# Design review: a minibinder for ornithine carbamoyltransferase

The target was ornithine carbamoyltransferase from an unclassified Ideonella.

Target sequence: MPQPDSATSARRRFMLNSLPPPVQGSSAPLSASERTGLMASARALKQSVLGGAPRPSLRGTNLGLVTESEGSGEAALFQAAALELGARVVCIRPSVAHIASPDAVRDTARVLGRLYAALECQGLPPAVVAQIRQHAGVPVFDSLAGNDHPSAALAMELGDEAEGGLNRRCVLQAALLGALAAA

Starting binder: SNYSDFILKRIDISTEDGRFIVRLHLYSKDGSRAMTVIFTDYEDGTITQELKPGNEDGIEDEEEYDDDDDDDDYDPELDYVRAVRDALRERRDR

The predicted pose of the binder on its target:
């Protein structure tokens, strides 16, 4: 019983359907729909910055940055992008022993989900991030500000390299705003 | 305790001897004062809150000198401390 091209397409869709919302953190490539939506949002944000128009505000929004290395460039990028929109970012540092306990990670996720509108996780094992995403009840990103995040490549499509820092922040902000609006 | 002029900068979360511990690191806006609020969630369902003056940089906690910054005004950092306590209590109910 050979499986036609539609079976291959269905299997690809099933794999994507079981993943977190698009742009929240994955090493998997973005779908064409995800790329189009993210690019449209990022482009609009960039045009607002360059034209001096107001951007969506995250004033009053609290975001959690879960990391063992708050001084990293990845952490700094997330903080800068979020602060530009007016959000507050608080760093959360779980101990190594804490990360090793699934029950402790679950309890942590429940606490953080009550405190923050979204969480950015950096440098955590994928199983830990999955646990956090399962229990937090808010959007959870895995290294959204990381160089290897699928959205990072979109910054180069947004404009030339001379504006690379602005492009990267706009893509990050588009992903953040999109996830918060869907929540 | 008086949190009105403090900003939450970092949360440390650990598990020690089966106890779930959340440390809130607060700094005054000008950086001259610091305090740490420690929640400990014990296995018997008890949640304790401890306030420790001082910080990692050797800055004295001016709260020991200044009682006038109490809770008369809305204080977002006080709401944050209350939210953590409530979240810990609710995790036990799940």

All structures and binding effects here were predicted by computation, with no experimental measurements.

## 1. Leu8Asn and Lys9Ile

Both swaps fell in the binder's first strand, where Leu8 rested against target Val90 and Lys9 only grazed target Val90 and Cys91. Predicted affinity was far lower, and the starting design remained the reference, the best design so far. The variant had no reliable bound pose. Replacing a hydrophobic contact with a polar amide may have hurt, but the swaps were not separated.

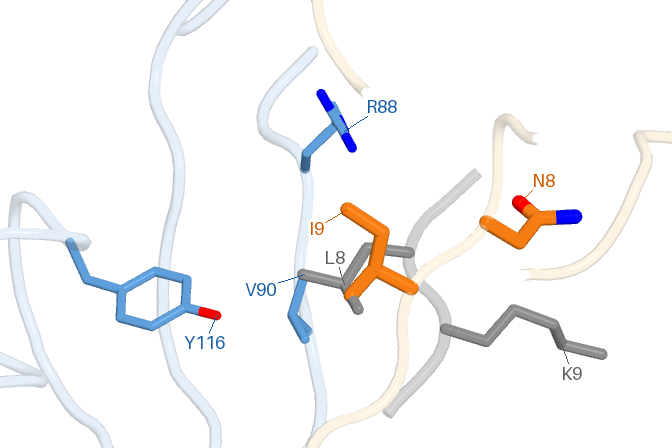
Leu8Asn and Lys9Ile, laid onto the earlier pose near target Arg88, Val90 and Tyr116, with old side chains gray, new ones orange and target residues blue. Here and below, any dashes link polar atoms that lie close in one sampled model; the discussion ignores those that don't recur across predictions.

## 2. Val84Ile and Arg94Gly

Val84, in the binder's second helix, touched target Leu115, while the binder's loop residue Arg94 lay near the like charges of target Arg110 and Arg114. The predicted effect was neutral, and neither swap was kept. Ile84 still met Leu115, and Gly94 made no lasting contact. Any relief from repulsion may have been offset by lost packing against Arg110.

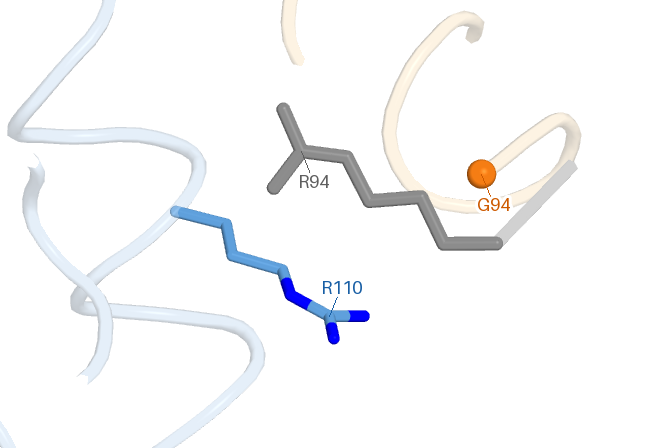
Arg94Gly beside target Arg110.

## 3. Ser14Asn

Ser14, in the binder's first strand, brushed target Ser95 and His98. Predicted affinity held level, so the reference stood. Asn14 hydrogen-bonded to Ser95, but such a bond may do little more than replace one to water.

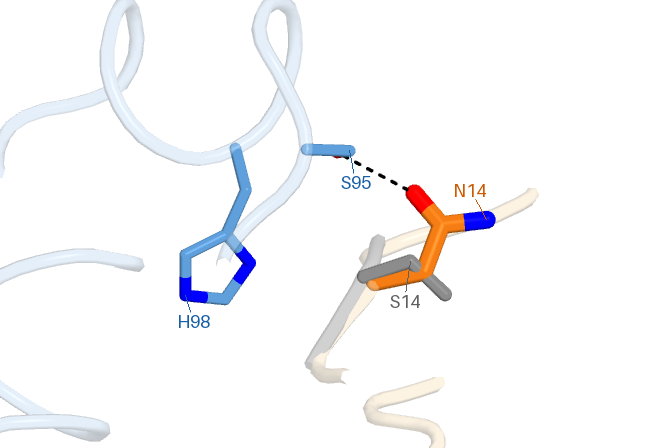
Ser14Asn with target Ser95 and His98.

## 4. Arg91Leu

Arg91, in the binder's second helix, formed a salt bridge with target Asp107. The predicted effect was positive, and this variant became the reference. Leu91 lay against target Asp107, Arg110 and Val111. Removing a positive charge near target Arg110 and Arg114 plausibly outweighed the loss of the bridge.

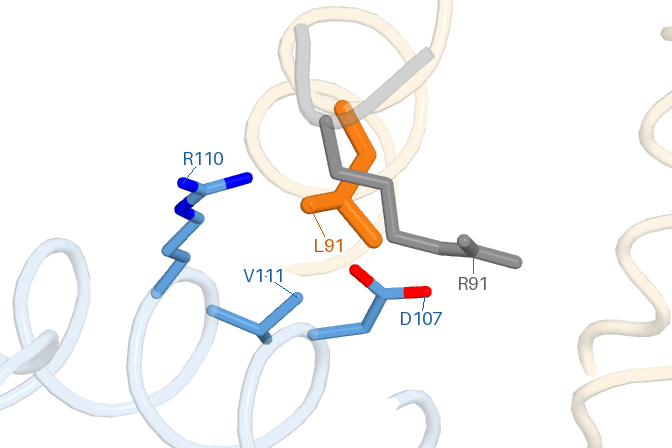
Arg91Leu with target Asp107, Arg110 and Val111.

## 5. Leu91Met

The binder's newly placed Leu91 touched target Asp107, Arg110 and Val111. With methionine, predicted affinity was about the same, and leucine stayed. Met91 contacted only Asp107, suggesting that being uncharged mattered more here than leucine's particular fit.

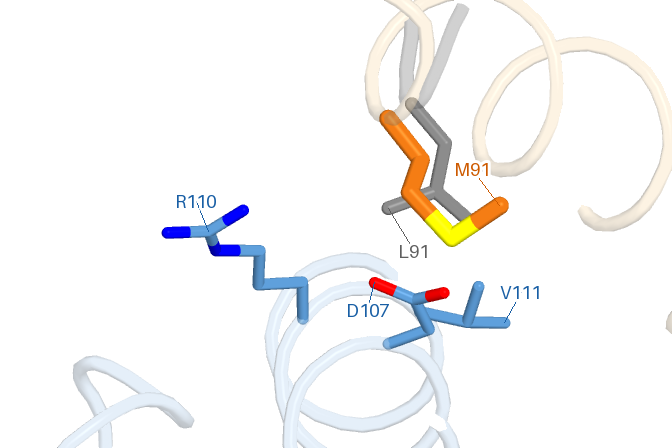
Leu91Met with target Asp107, Arg110 and Val111.

## 6. Arg10Gln and Phe20Tyr

Arg10, in the binder's first strand, made a salt bridge with target Glu70 and lay against the like-charged target Arg93. Phe20, in the second strand, sat against target His98, Asp107 and Thr108. The predicted effect was strongly negative, and both swaps were dropped. No dependable pose emerged. The lost bridge, a hydroxyl crowded into a close-fitting site, or both could have been responsible.

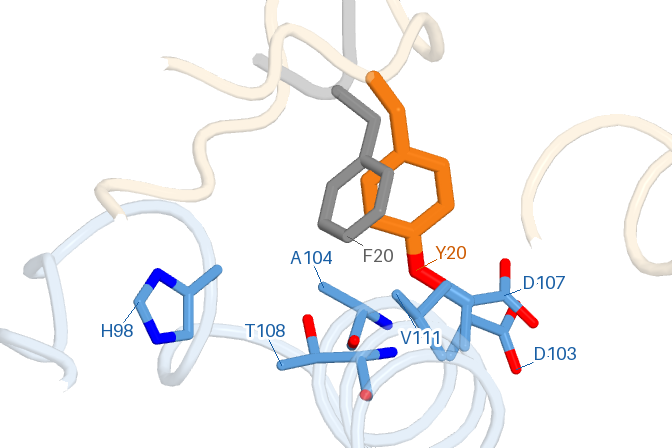
Phe20Tyr among target His98, Asp103, Ala104, Asp107, Thr108 and Val111.

## 7. Phe20Leu

This trial changed only binder Phe20, the ring against target His98, Asp107 and Thr108. Predicted affinity came out lower, so phenylalanine was retained. Leu20 scarcely reached His98 and Thr108. The smaller, branched side chain probably could not cover the surface that the flat ring had.

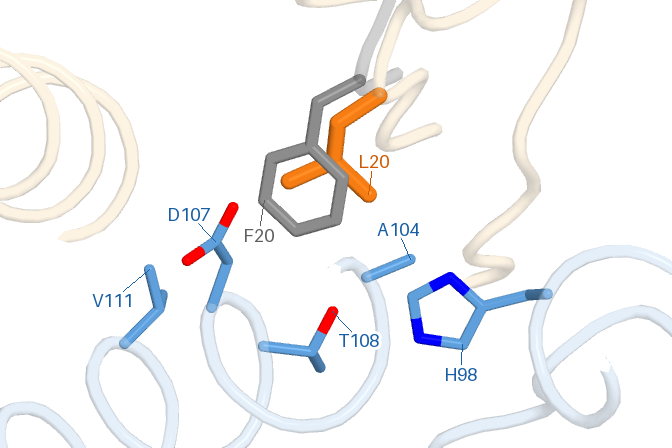
Phe20Leu with target His98, Ala104, Asp107, Thr108 and Val111.

## 8. Ile11Met

Ile11, in the binder's first strand, touched target Val90 and Ile92, and its backbone hydrogen-bonded to that of target Cys91 and Arg93. The swap gave higher predicted affinity and joined Leu91 in the reference. Met11 preserved the backbone bonds and the Ile92 contact, trading Val90 for target Tyr116. Nearby, binder Tyr80 shifted its packing from Tyr116 to target Asn62. A longer, flexible side chain likely fitted this hydrophobic patch better.

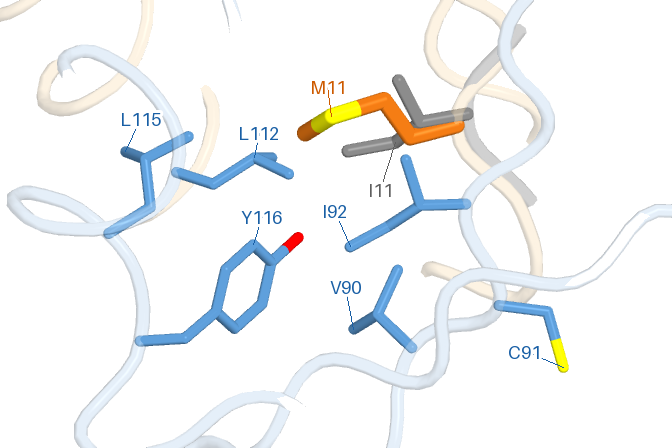
Ile11Met with target Val90, Cys91, Ile92, Leu112, Leu115 and Tyr116.

## 9. Pro76Asp

Pro76, in a binder loop, made only glancing contact with target Arg88. The predicted effect was negligible, and the swap was set aside. Although its charge complemented the arginine, Asp76 formed no persistent contact with the target.

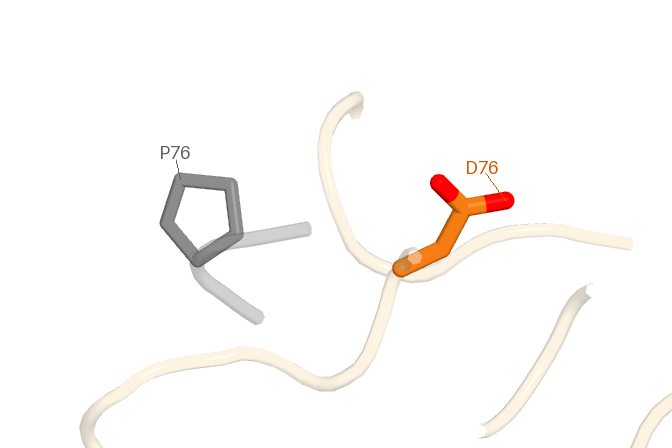
Pro76Asp, with the old binder laid onto the new pose and no target residue close enough to draw.

## 10. Thr15Ile and Leu91Asn

Binder Thr15, in the first strand, hydrogen-bonded to target His98, and binder Leu91 leaned on target Asp107 and Arg110. Together the swaps left predicted affinity essentially unchanged, and neither was adopted. Ile15 touched target Ala104 and Asn91 touched target Val111, while binder Ile13 and Phe20 lost contact with His98. Gains and losses may have cancelled, though the result also fitted the idea that position 91 accepted varied uncharged residues.

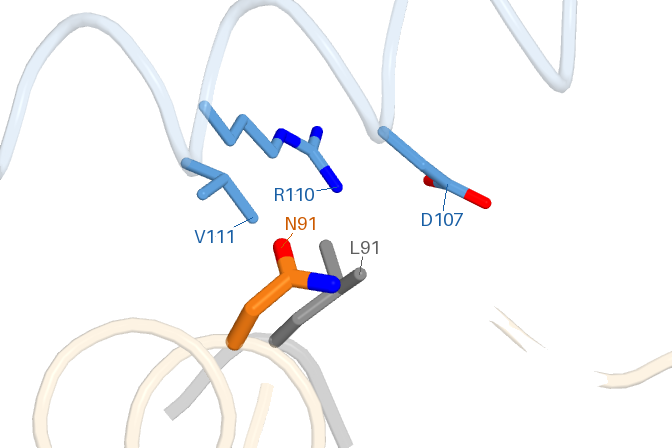
Leu91Asn with target Asp107, Arg110 and Val111.

## 11. Ile13Ser

Ile13, in the binder's first strand, nestled against target Ile92, His98 and Thr108, with backbone hydrogen bonds to target Arg93 and Ser95. Predicted affinity was much lower, and the reference was kept. The variant could not be placed on the target with confidence. Serine could in principle make the same backbone bonds, so the likely cause was the loss of a hydrophobic anchor.

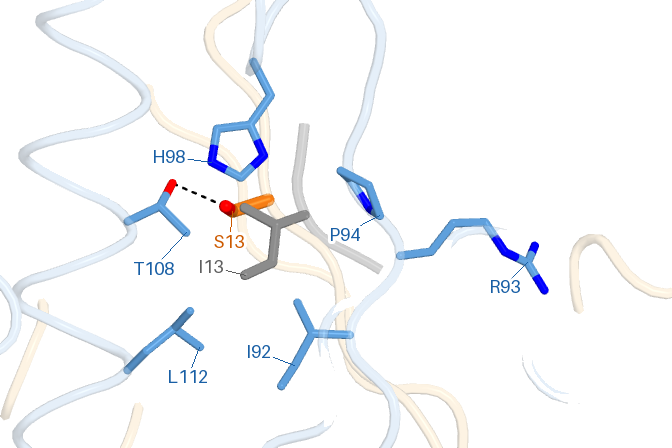
Ile13Ser with target Ile92, Arg93, Pro94, His98, Thr108 and Leu112.

## 12. Lys9Met

In the reference, binder Lys9 formed a backbone hydrogen bond with target Cys91. The swap made no appreciable difference to predicted affinity and was not carried forward. Met9 only skimmed Cys91, so this side chain seemed to contribute little. That pointed, without proof, to Leu8Asn as the more damaging swap in trial 1.

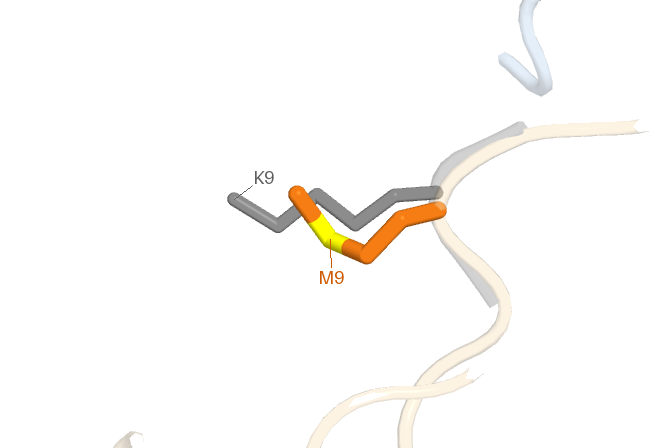
Lys9Met, with no target residue near enough to show.

## 13. Ser14Pro

Binder Ser14 lightly touched target Ser95 and His98 from the first strand. The predicted effect was negative, and serine stayed. The binder adopted a different pose, in which Pro14 had no stable target contact. Proline lacks a backbone NH and restricts backbone angles, so it may have distorted the strand beside the Ile13 anchor.

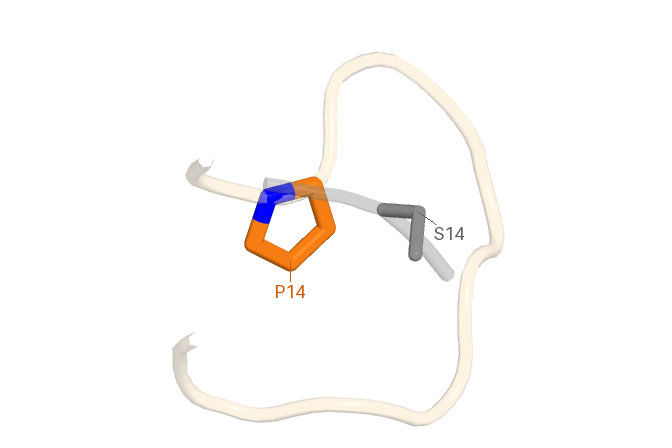
Ser14Pro, with the old binder laid onto the new pose and no target residue within drawing range.

## 14. Ile13Phe and Asp41Leu

Binder Ile13 contacted target Ile92, His98 and Thr108, whereas Asp41, in the binder's third strand, had no regular partner on the target. Predicted affinity was higher, and both swaps entered the reference. Phe13 kept isoleucine's contacts and backbone bonds and also reached target Val111 and Leu112. Leu41 made no steady contact. Fuller hydrophobic packing by the ring was a plausible explanation, but neither swap was tested alone, so the credit could not be assigned.

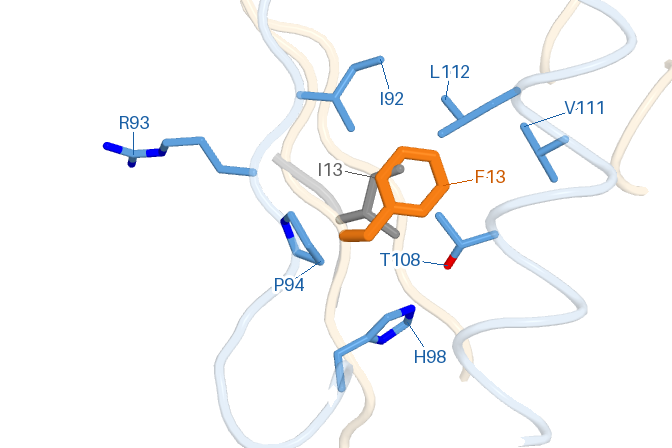
Ile13Phe with target Ile92, Arg93, Pro94, His98, Thr108, Val111 and Leu112.

## 15. Ser14Tyr

Binder Ser14 still sat at the fringe of target Ser95 and His98. Tyrosine had a neutral predicted effect and was not retained. Tyr14 made a hydrogen bond to His98 involving the backbone. As with asparagine, an added bond brought no gain, suggesting that side-chain size mattered little here provided the strand kept its shape.

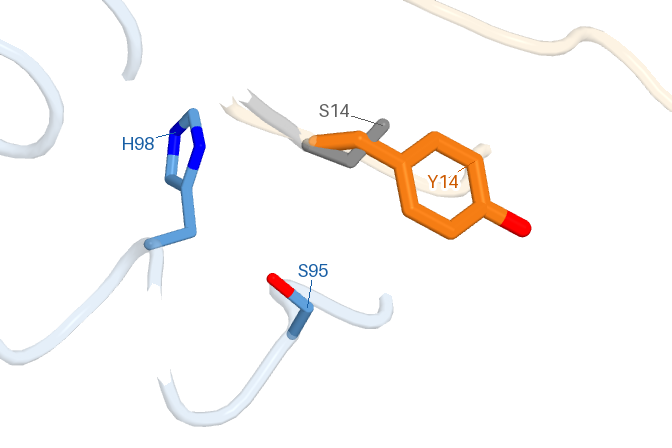
Ser14Tyr with target Ser95 and His98.

## 16. Asp73Tyr

Asp73, in the binder's first helix, had no consistent contact with the target. Predicted affinity stayed about level, as did the choice of reference. Tyr73 found no partner either, probably because the position lay outside the interface.

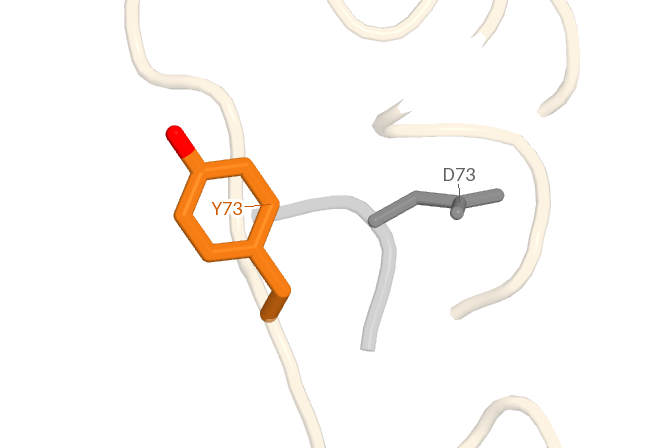
Asp73Tyr, with the old binder laid onto the new pose and no target residue close enough to include.

## The final design

The best design came from trial 14 and carried Ile11Met, Ile13Phe, Asp41Leu and Arg91Leu. Its predicted affinity was far higher than that of the start, and its interface was modelled with confidence.

Final binder: SNYSDFILKRMDFSTEDGRFIVRLHLYSKDGSRAMTVIFTLYEDGTITQELKPGNEDGIEDEEEYDDDDDDDDYDPELDYVRAVRDALRELRDR

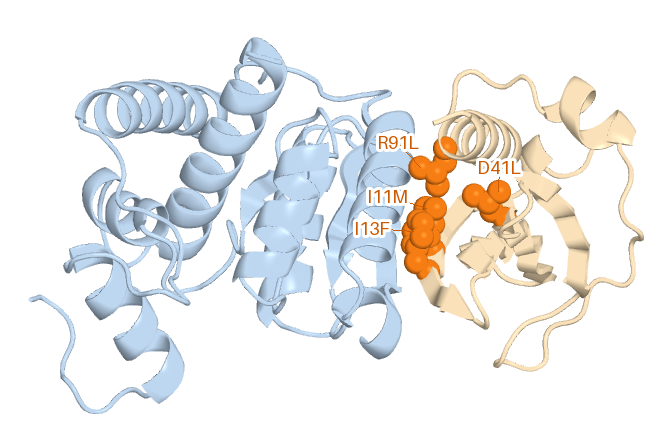
The final complex, with the target pale blue, the binder pale orange and side chains that differ from the start as orange spheres.

## What this target wants from a binder

The predictions favored a binder strand paired with the target's backbone at Cys91, Arg93 and Ser95, through binder positions 9, 11 and 13. Its key side chains were hydrophobic: methionine at 11, against target Ile92, Leu115 and Tyr116, and a bulky residue at 13, where phenylalanine reached target Val111 and Leu112. Binder Phe20 supplied a ring against target His98, Asp107 and Thr108.

On the binder's second helix, the predictions preferred an uncharged residue to arginine at 91. Binder Tyr80, Ala83 and Val84 covered target Leu115, and binder Asp12, Glu77 and Glu90 formed salt bridges with target Arg93, Arg88 and Arg114, respectively. These contacts were modelled but not tested individually.

The predictions argued against a small polar residue at binder position 13, leucine at 20 and proline at 14. Leu8Asn, Lys9Ile, Arg10Gln and Phe20Tyr also warranted caution, although their large predicted losses arose only in pairs. Swaps at the peripheral binder positions 9, 14, 73 and 76 offered no predicted gain.